# Reading a minibinder interface through its mutants

The target is a copper amine oxidase-like N-terminal domain-containing protein from Paenibacillus, or possibly one domain of it: MLKNKCLWGSILLMMGILIFNTTAVQAATPAKPREVKLEWNGTRLPQNGLLIGGNTMIPVVMLRDSIGMTLRYESGVKTYTLLQNDDQLDMIMSGSGVTMRLNNHQWNGPDAEVVNGRMYIPFAVLRDGFGYQSSWNAFQLKLNFAKKGIFLS

The starting design is a 91-residue minibinder: DKKVKDVNLNFIGGDGPESVLHADEVELTYEENGETKKEVLKLSKEDAKNPLIQKLIKQLLEAAQKHPEQVVEIFETLKKALEELEKERQQ

Modelled complex:
């Protein structure tokens, strides 16, 4: 076996080879968001997510309709609330956008987005607030997610 | 020539290209001689902060989309880098 310095030399050489093989790409106008295939417990969901800013964005209505979360609206405070068990996301509508609170704490992660009249939230909300885990398939642009500690049968 | 096909790269705990450094594991799967093979690397929070590891992961993501023929080689390089970092910590 070669010593550590030879290994680190091989690592640096591989990085250099990849840089040389990269096609030159000029900054372009924004393209429409790429779609993400969504799976829940390994089962394909009827709607795709979107990649926005490198974050997988999940349609809120799909969380209601396919995952079974409760979605309600309180017009007096212009707030949509997404509920599952004891976990809660408040999506507070304002003239400047959507503010989120997760389990009564200010959300400081990626913002909610409205695309073609549909509200999307970052998967990070499900991970951080609702106890979900995920696997990201970088080839297929696919996100499979499930509750932590739930066994599929 | 390598006889691998159906190469896939999964980031367990990741949820998109911006979150892969939060993943707990990086999983490579491929088909070789009709048999599905799987290799899994654990990604510690300490290693995820290492700039060389971050660069290798960026190269993996780019290769998965643009240079799929390079993915296995970059993954093995990442594996060796992670193994060397672990050896250095155990001294």
């Amino acid at each position: 076996m070669l010593k550590n310095k030879c290994l680190w030399g091989s690592i640096l050489l591989m990085m250099g080879i990849l840089i040389f093989n990269t096609t030159a790409v000029q900054a372009a106008t924004p393209a429409k968001p790429r779609e993400v295939k969504l799976e829940w417990n390994g089962t394909r969901l009827p709607q795709n997510g979107l990649l926005i800013g490198g974050n997988t964005m999940i349609p809120v209505v799909m969380l209601r309709d396919s995952i079974g979360m409760t979605l309600r609206y309180e017009s007096g405070v212009k707030t949509y609330t997404l509920l599952q068990n004891d976990d809660q996301l408040d999506m507070i509508m304002s003239g400047s956008g959507v503010t989120m609170r997760l389990n009564n704490h200010q959300w400081n992660g990626p913002d909610a987005e409205v695309v073609n009249g549909r509200m999307y939230i970052p998967f990070a909300v499900l991970r951080d607030g609702f106890g979900y885990q995920s696997s990201w398939n970088a080839f297929q642009l696919k996100l499979n997610f499930a509750k932590k500690g739930i066994f599929l049968s | 020539d390598k006889k691998v096909k159906d190469v896939n790269l999964n980031f367990i705990g990741g949820d998109g290209p911006e979150s892969v450094l939060h993943a707990d594991e990086v999983e490579l799967t491929y088909e070789e001689n009709g048999e599905t093979k799987k290799e899994v690397l654990k990604l510690s929070k300490e290693d995820a902060k290492n700039p060389l590891i971050q660069k290798l992961i960026k190269q993996l993501l780019e290769a998965a989309q643009k240079h799929p023929e390079q993915v296995v080689e970059i993954f093995e390089t990442l594996k060796k880098a992670l193994e060397e970092l672990e050896k250095e910590r155990q001294q």

The site has two main parts. The binder's first strand and the following loop form backbone hydrogen bonds with target Ser134, Trp136 and Ala138, while its second and third helices cover a hydrophobic target helix bearing Trp8, Ile11, Met15 and Leu18. All structures here are models, so every effect on binding is a prediction, not a measurement.

Each mutant is built on and compared with the baseline, the best design so far.

## 1. I12H + Q65D

Binder Ile12, in the first strand, grazes target Ser134 and Ser135, while Gln65, in the binder's second helix, hydrogen-bonds to the backbone of target Ala138. What does I12H + Q65D do?

It is predicted to be strongly deleterious, with no reliable binding pose. Aspartate cannot donate a hydrogen bond as glutamine does, which may matter, but either replacement could be responsible.

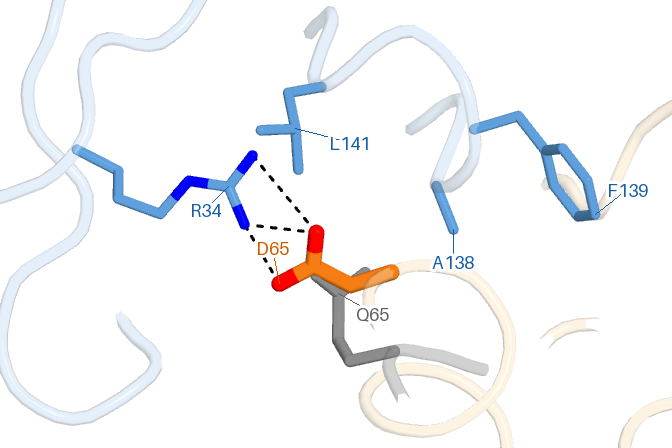
Q65D near target Arg34, Ala138, Phe139 and Leu141, with the old side chain gray, the new one orange and target residues blue. These views use one predicted model apiece and draw its polar contacts as dashes; some don't hold up in repeat predictions, and the text doesn't count them.

## 2. A64L + K87R

Binder Ala64, in the second helix, rests against target Ala138 and Phe139; binder Lys87, in the third, has no steady contact. How does A64L + K87R fare?

The pair is expected to hurt greatly, and no convincing complex emerges. Leucine may be too large for alanine's space.

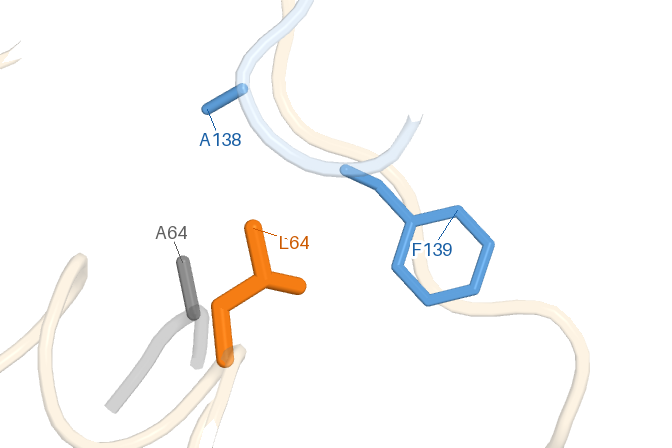
A64L beside target Ala138 and Phe139.

## 3. L9V + L85M

In the binder's first strand, Leu9 shares a backbone hydrogen bond with target Ala138 and leans on Phe139. Binder Leu85, in the third helix, contacts target Trp8. What follows from L9V + L85M?

This mutant is predicted to be deleterious. Val9 only skims the target, Met85 has no steady partner, and binder Val7 and Val71 lose target Phe139. The shorter valine may loosen that hydrophobic cluster, though its effect is not isolated.

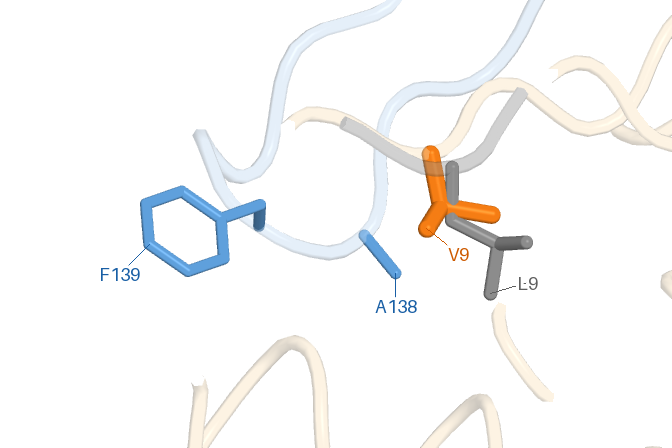
L9V beside target Ala138 and Phe139.

## 4. G14Y + K55R

The backbone of binder Gly14, in a loop, hydrogen-bonds to target Ser134, and binder Lys55, in the second helix, lies against target Met15. Does G14Y + K55R help or hurt?

It is expected to hurt badly, leaving the pose uncertain. The loop may need glycine's flexibility, although arginine could also contribute.

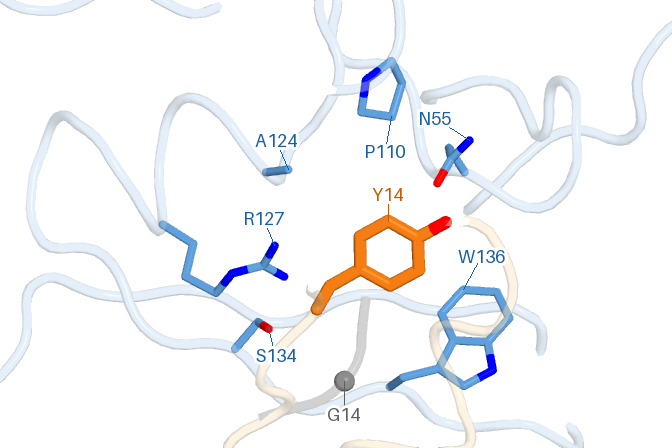
G14Y, overlaid on the earlier pose, near target Arg127, Ser134 and Trp136.

## 5. L56V + A64L

Along the binder's second helix, Leu56 contacts target Met15, and Ala64 meets target Ala138 and Phe139. What happens with L56V + A64L?

The predicted effect is strongly deleterious, without a dependable pose. Both mutants containing A64L fare poorly, which suggests crowding there without proving it.

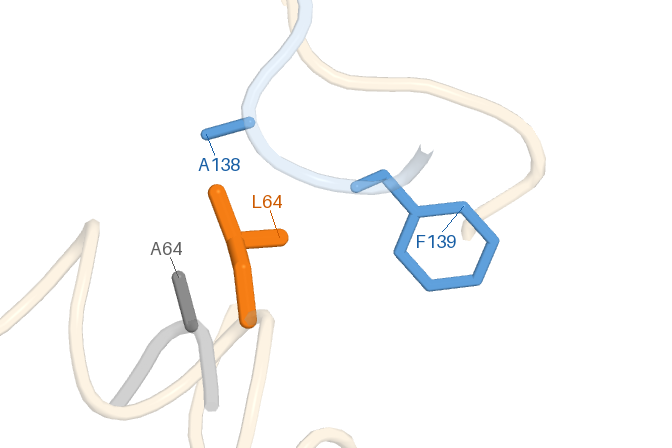
A64L with target Ala138 and Phe139.

## 6. F11L + L52F

Binder Phe11, in the first strand, pairs its backbone with target Trp136 and nestles against it. Binder Leu52, in the second helix, touches target Trp8, Ile11 and Met15. How does F11L + L52F compare?

It is expected to hurt severely, and the binder cannot be placed reliably. Both positions stay hydrophobic, so shape probably matters at one or both.

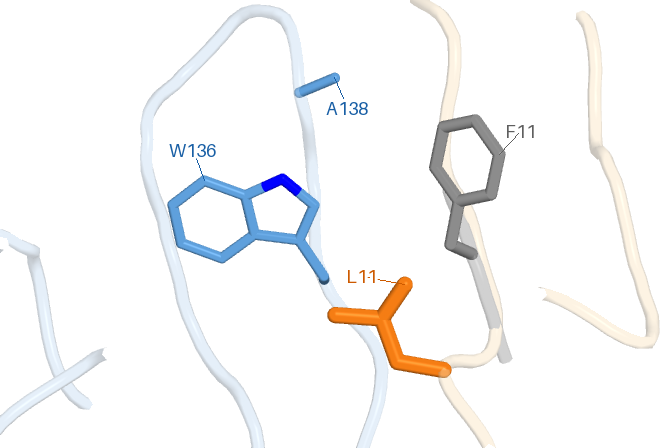
F11L, overlaid on the earlier pose, beside target Trp136 and Ala138.

## 7. G13E + L52G

Binder Gly13, in the loop, pairs its backbone with target Ser134, while binder Leu52 sits on the target's hydrophobic helix. What comes of G13E + L52G?

This combination is predicted to be strongly deleterious and yields no trustworthy pose. Glutamate might strain the loop, while glycine removes a hydrophobic side chain and tends to destabilize helices.

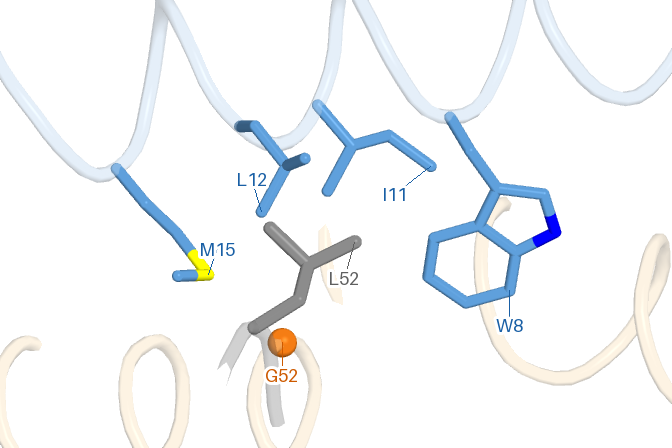
L52G near target Trp8, Ile11, Leu12 and Met15.

## 8. L61A

Binder Leu61, in the second helix, only brushes target Ala138. What does trimming it to alanine do?

L61A is predicted to be beneficial and becomes the baseline. Ala61 still makes little contact, but binder Gln65 gains a hydrogen bond to the backbone of target Phe139 and packs against Leu141. The third helix loses some contacts, while its Thr77 moves from target Ile11 to Leu18. Less bulk may let the second helix settle more favorably.

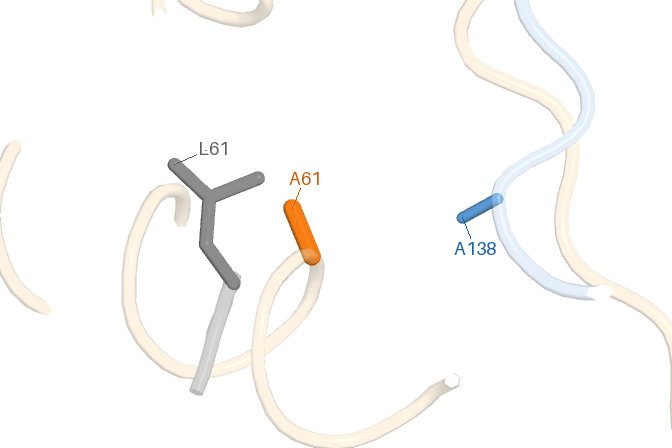
L61A beside target Ala138.

## 9. N8D + L56W

Binder Asn8, in the first strand, hydrogen-bonds to target Asn137, and binder Leu56 now just grazes target Leu18. Where does N8D + L56W lead?

It is expected to help, and both replacements join the baseline. Asp8 hydrogen-bonds to target Asn137 and Gln140, and Trp56 covers target Met14, Met15 and Leu18. A carboxylate suits amide donors and a broad ring suits a hydrophobic surface, so either could explain the gain.

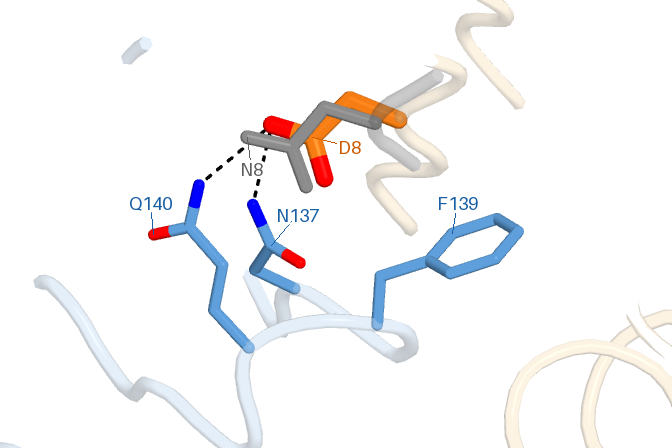
N8D near target Asn137, Phe139 and Gln140.

## 10. D24K + E25K

Binder Asp24 and Glu25, in the second strand, make no lasting target contact. Does reversing both charges matter?

D24K + E25K is predicted to be strongly deleterious, with no credible pose. Direct contacts do not explain this; the binder's own fold or charge balance may suffer.

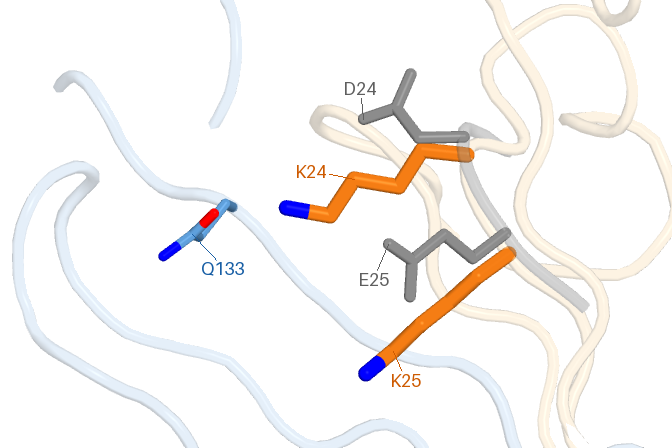
D24K + E25K with target Gln133.

## 11. L43I + T77A

Binder Leu43, in the third strand, has no steady target partner, and binder Thr77, in the third helix, lightly touches target Met14. What about L43I + T77A?

This mutant is expected to hurt. Neither new residue engages the target, the pose shifts, and binder Leu9, Trp56 and Ile74 lose packing against target Ala138, Met15 and Leu18, respectively. The cause is probably indirect.

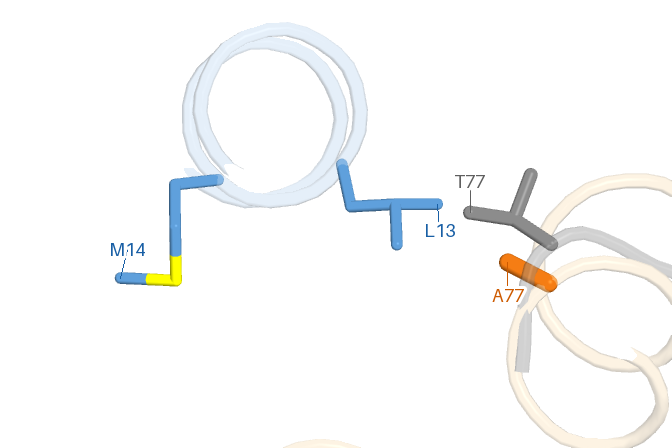
T77A near target Leu13 and Met14.

## 12. L9A

Binder Leu9 now lies against both target Ala138 and Phe139, keeping its backbone hydrogen bond. How does alanine perform here?

L9A is predicted to be strongly deleterious, and no clear pose remains. Together with the valine mutant, this suggests the position needs leucine's hydrophobic reach.

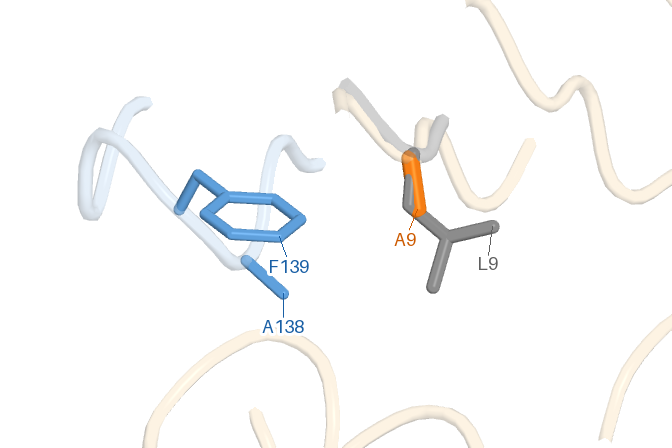
L9A beside target Ala138 and Phe139.

## 13. L21H + E25K

Neither binder Leu21, in a loop, nor Glu25, in the second strand, steadily touches the target. What does L21H + E25K bring?

The pair is expected to help and is carried into the baseline. Neither residue gains a steady contact, so the interface offers no explanation. E25K is tolerated here, which points to D24K or the double charge reversal as the trouble in mutant 10.

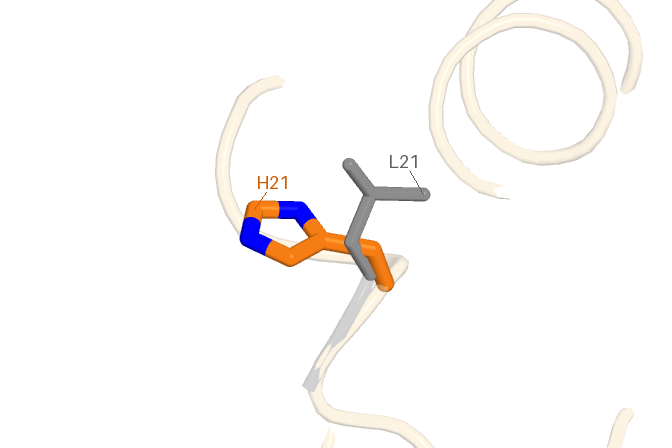
L21H, with no target residue close enough to be drawn.

## 14. V20E

Binder Val20, in a loop, makes glancing contact with target Trp136. What happens when it becomes glutamate?

V20E is expected to hurt greatly. Glu20 hydrogen-bonds to and packs against Trp136, but binder Asp8 loses its bond to target Gln140, and binder Leu9 and Pro17 lose packing against target Ala138 and Gly54. Those losses, perhaps with the cost of partly burying a charge, may outweigh the new contacts.

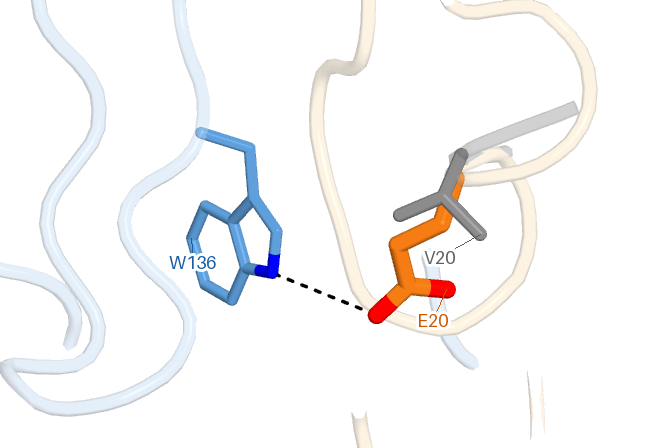
V20E beside target Trp136.

## 15. G13Q

Binder Gly13 still pairs its backbone with target Ser134. How does an uncharged glutamine fare there?

G13Q is predicted to be strongly deleterious, leaving no reliable pose. The mutant carrying glutamate here also fares poorly, so the loop probably depends on glycine's small size or backbone freedom.

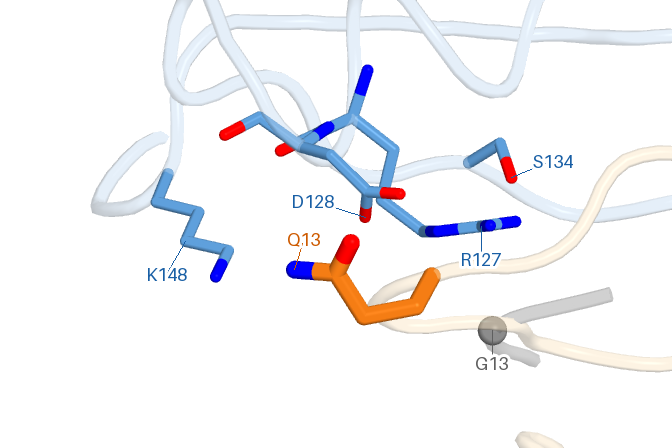
G13Q, overlaid on the earlier pose, near target Arg127, Asp128, Ser134 and Lys148.

## The resulting design

The best design is mutant 13, which carries N8D + L21H + E25K + L56W + L61A and is predicted to be far better than the start: DKKVKDVDLNFIGGDGPESVHHADKVELTYEENGETKKEVLKLSKEDAKNPLIQKWIKQLAEAAQKHPEQVVEIFETLKKALEELEKERQQ

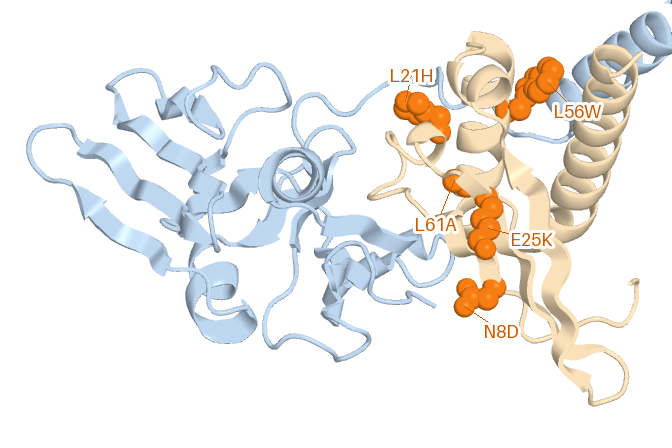
The final complex, with the target pale blue, the binder pale orange and side chains that differ from the start as orange spheres.

## What this target wants from a binder

The predictions favor backbone pairing along target Ser134, Trp136 and Ala138, with leucine at binder position 9 and glycine at 13. Keeping binder Phe11, Gly14, a small Ala64 and a hydrogen-bonding Gln65 also looks favorable, though that evidence comes from double mutants. In the confidently modeled final interface, binder Val7, Leu9, Ala64, Pro68 and Val71 surround target Phe139, and binder Asp15, never varied, forms a salt bridge with target Arg127.

The models also favor alanine over leucine at binder position 61 and, as a pair, a hydrogen-bond acceptor at 8 and a large aromatic at 56. In the final complex, Asp8 reaches target Asn137 and Gln140, while Trp56 lies on target Trp8, Leu12 and Met15.

They argue against shortening binder Leu9, enlarging the loop glycines or Ala64, placing glutamate at position 20, and reversing the charges at 24 and 25 together.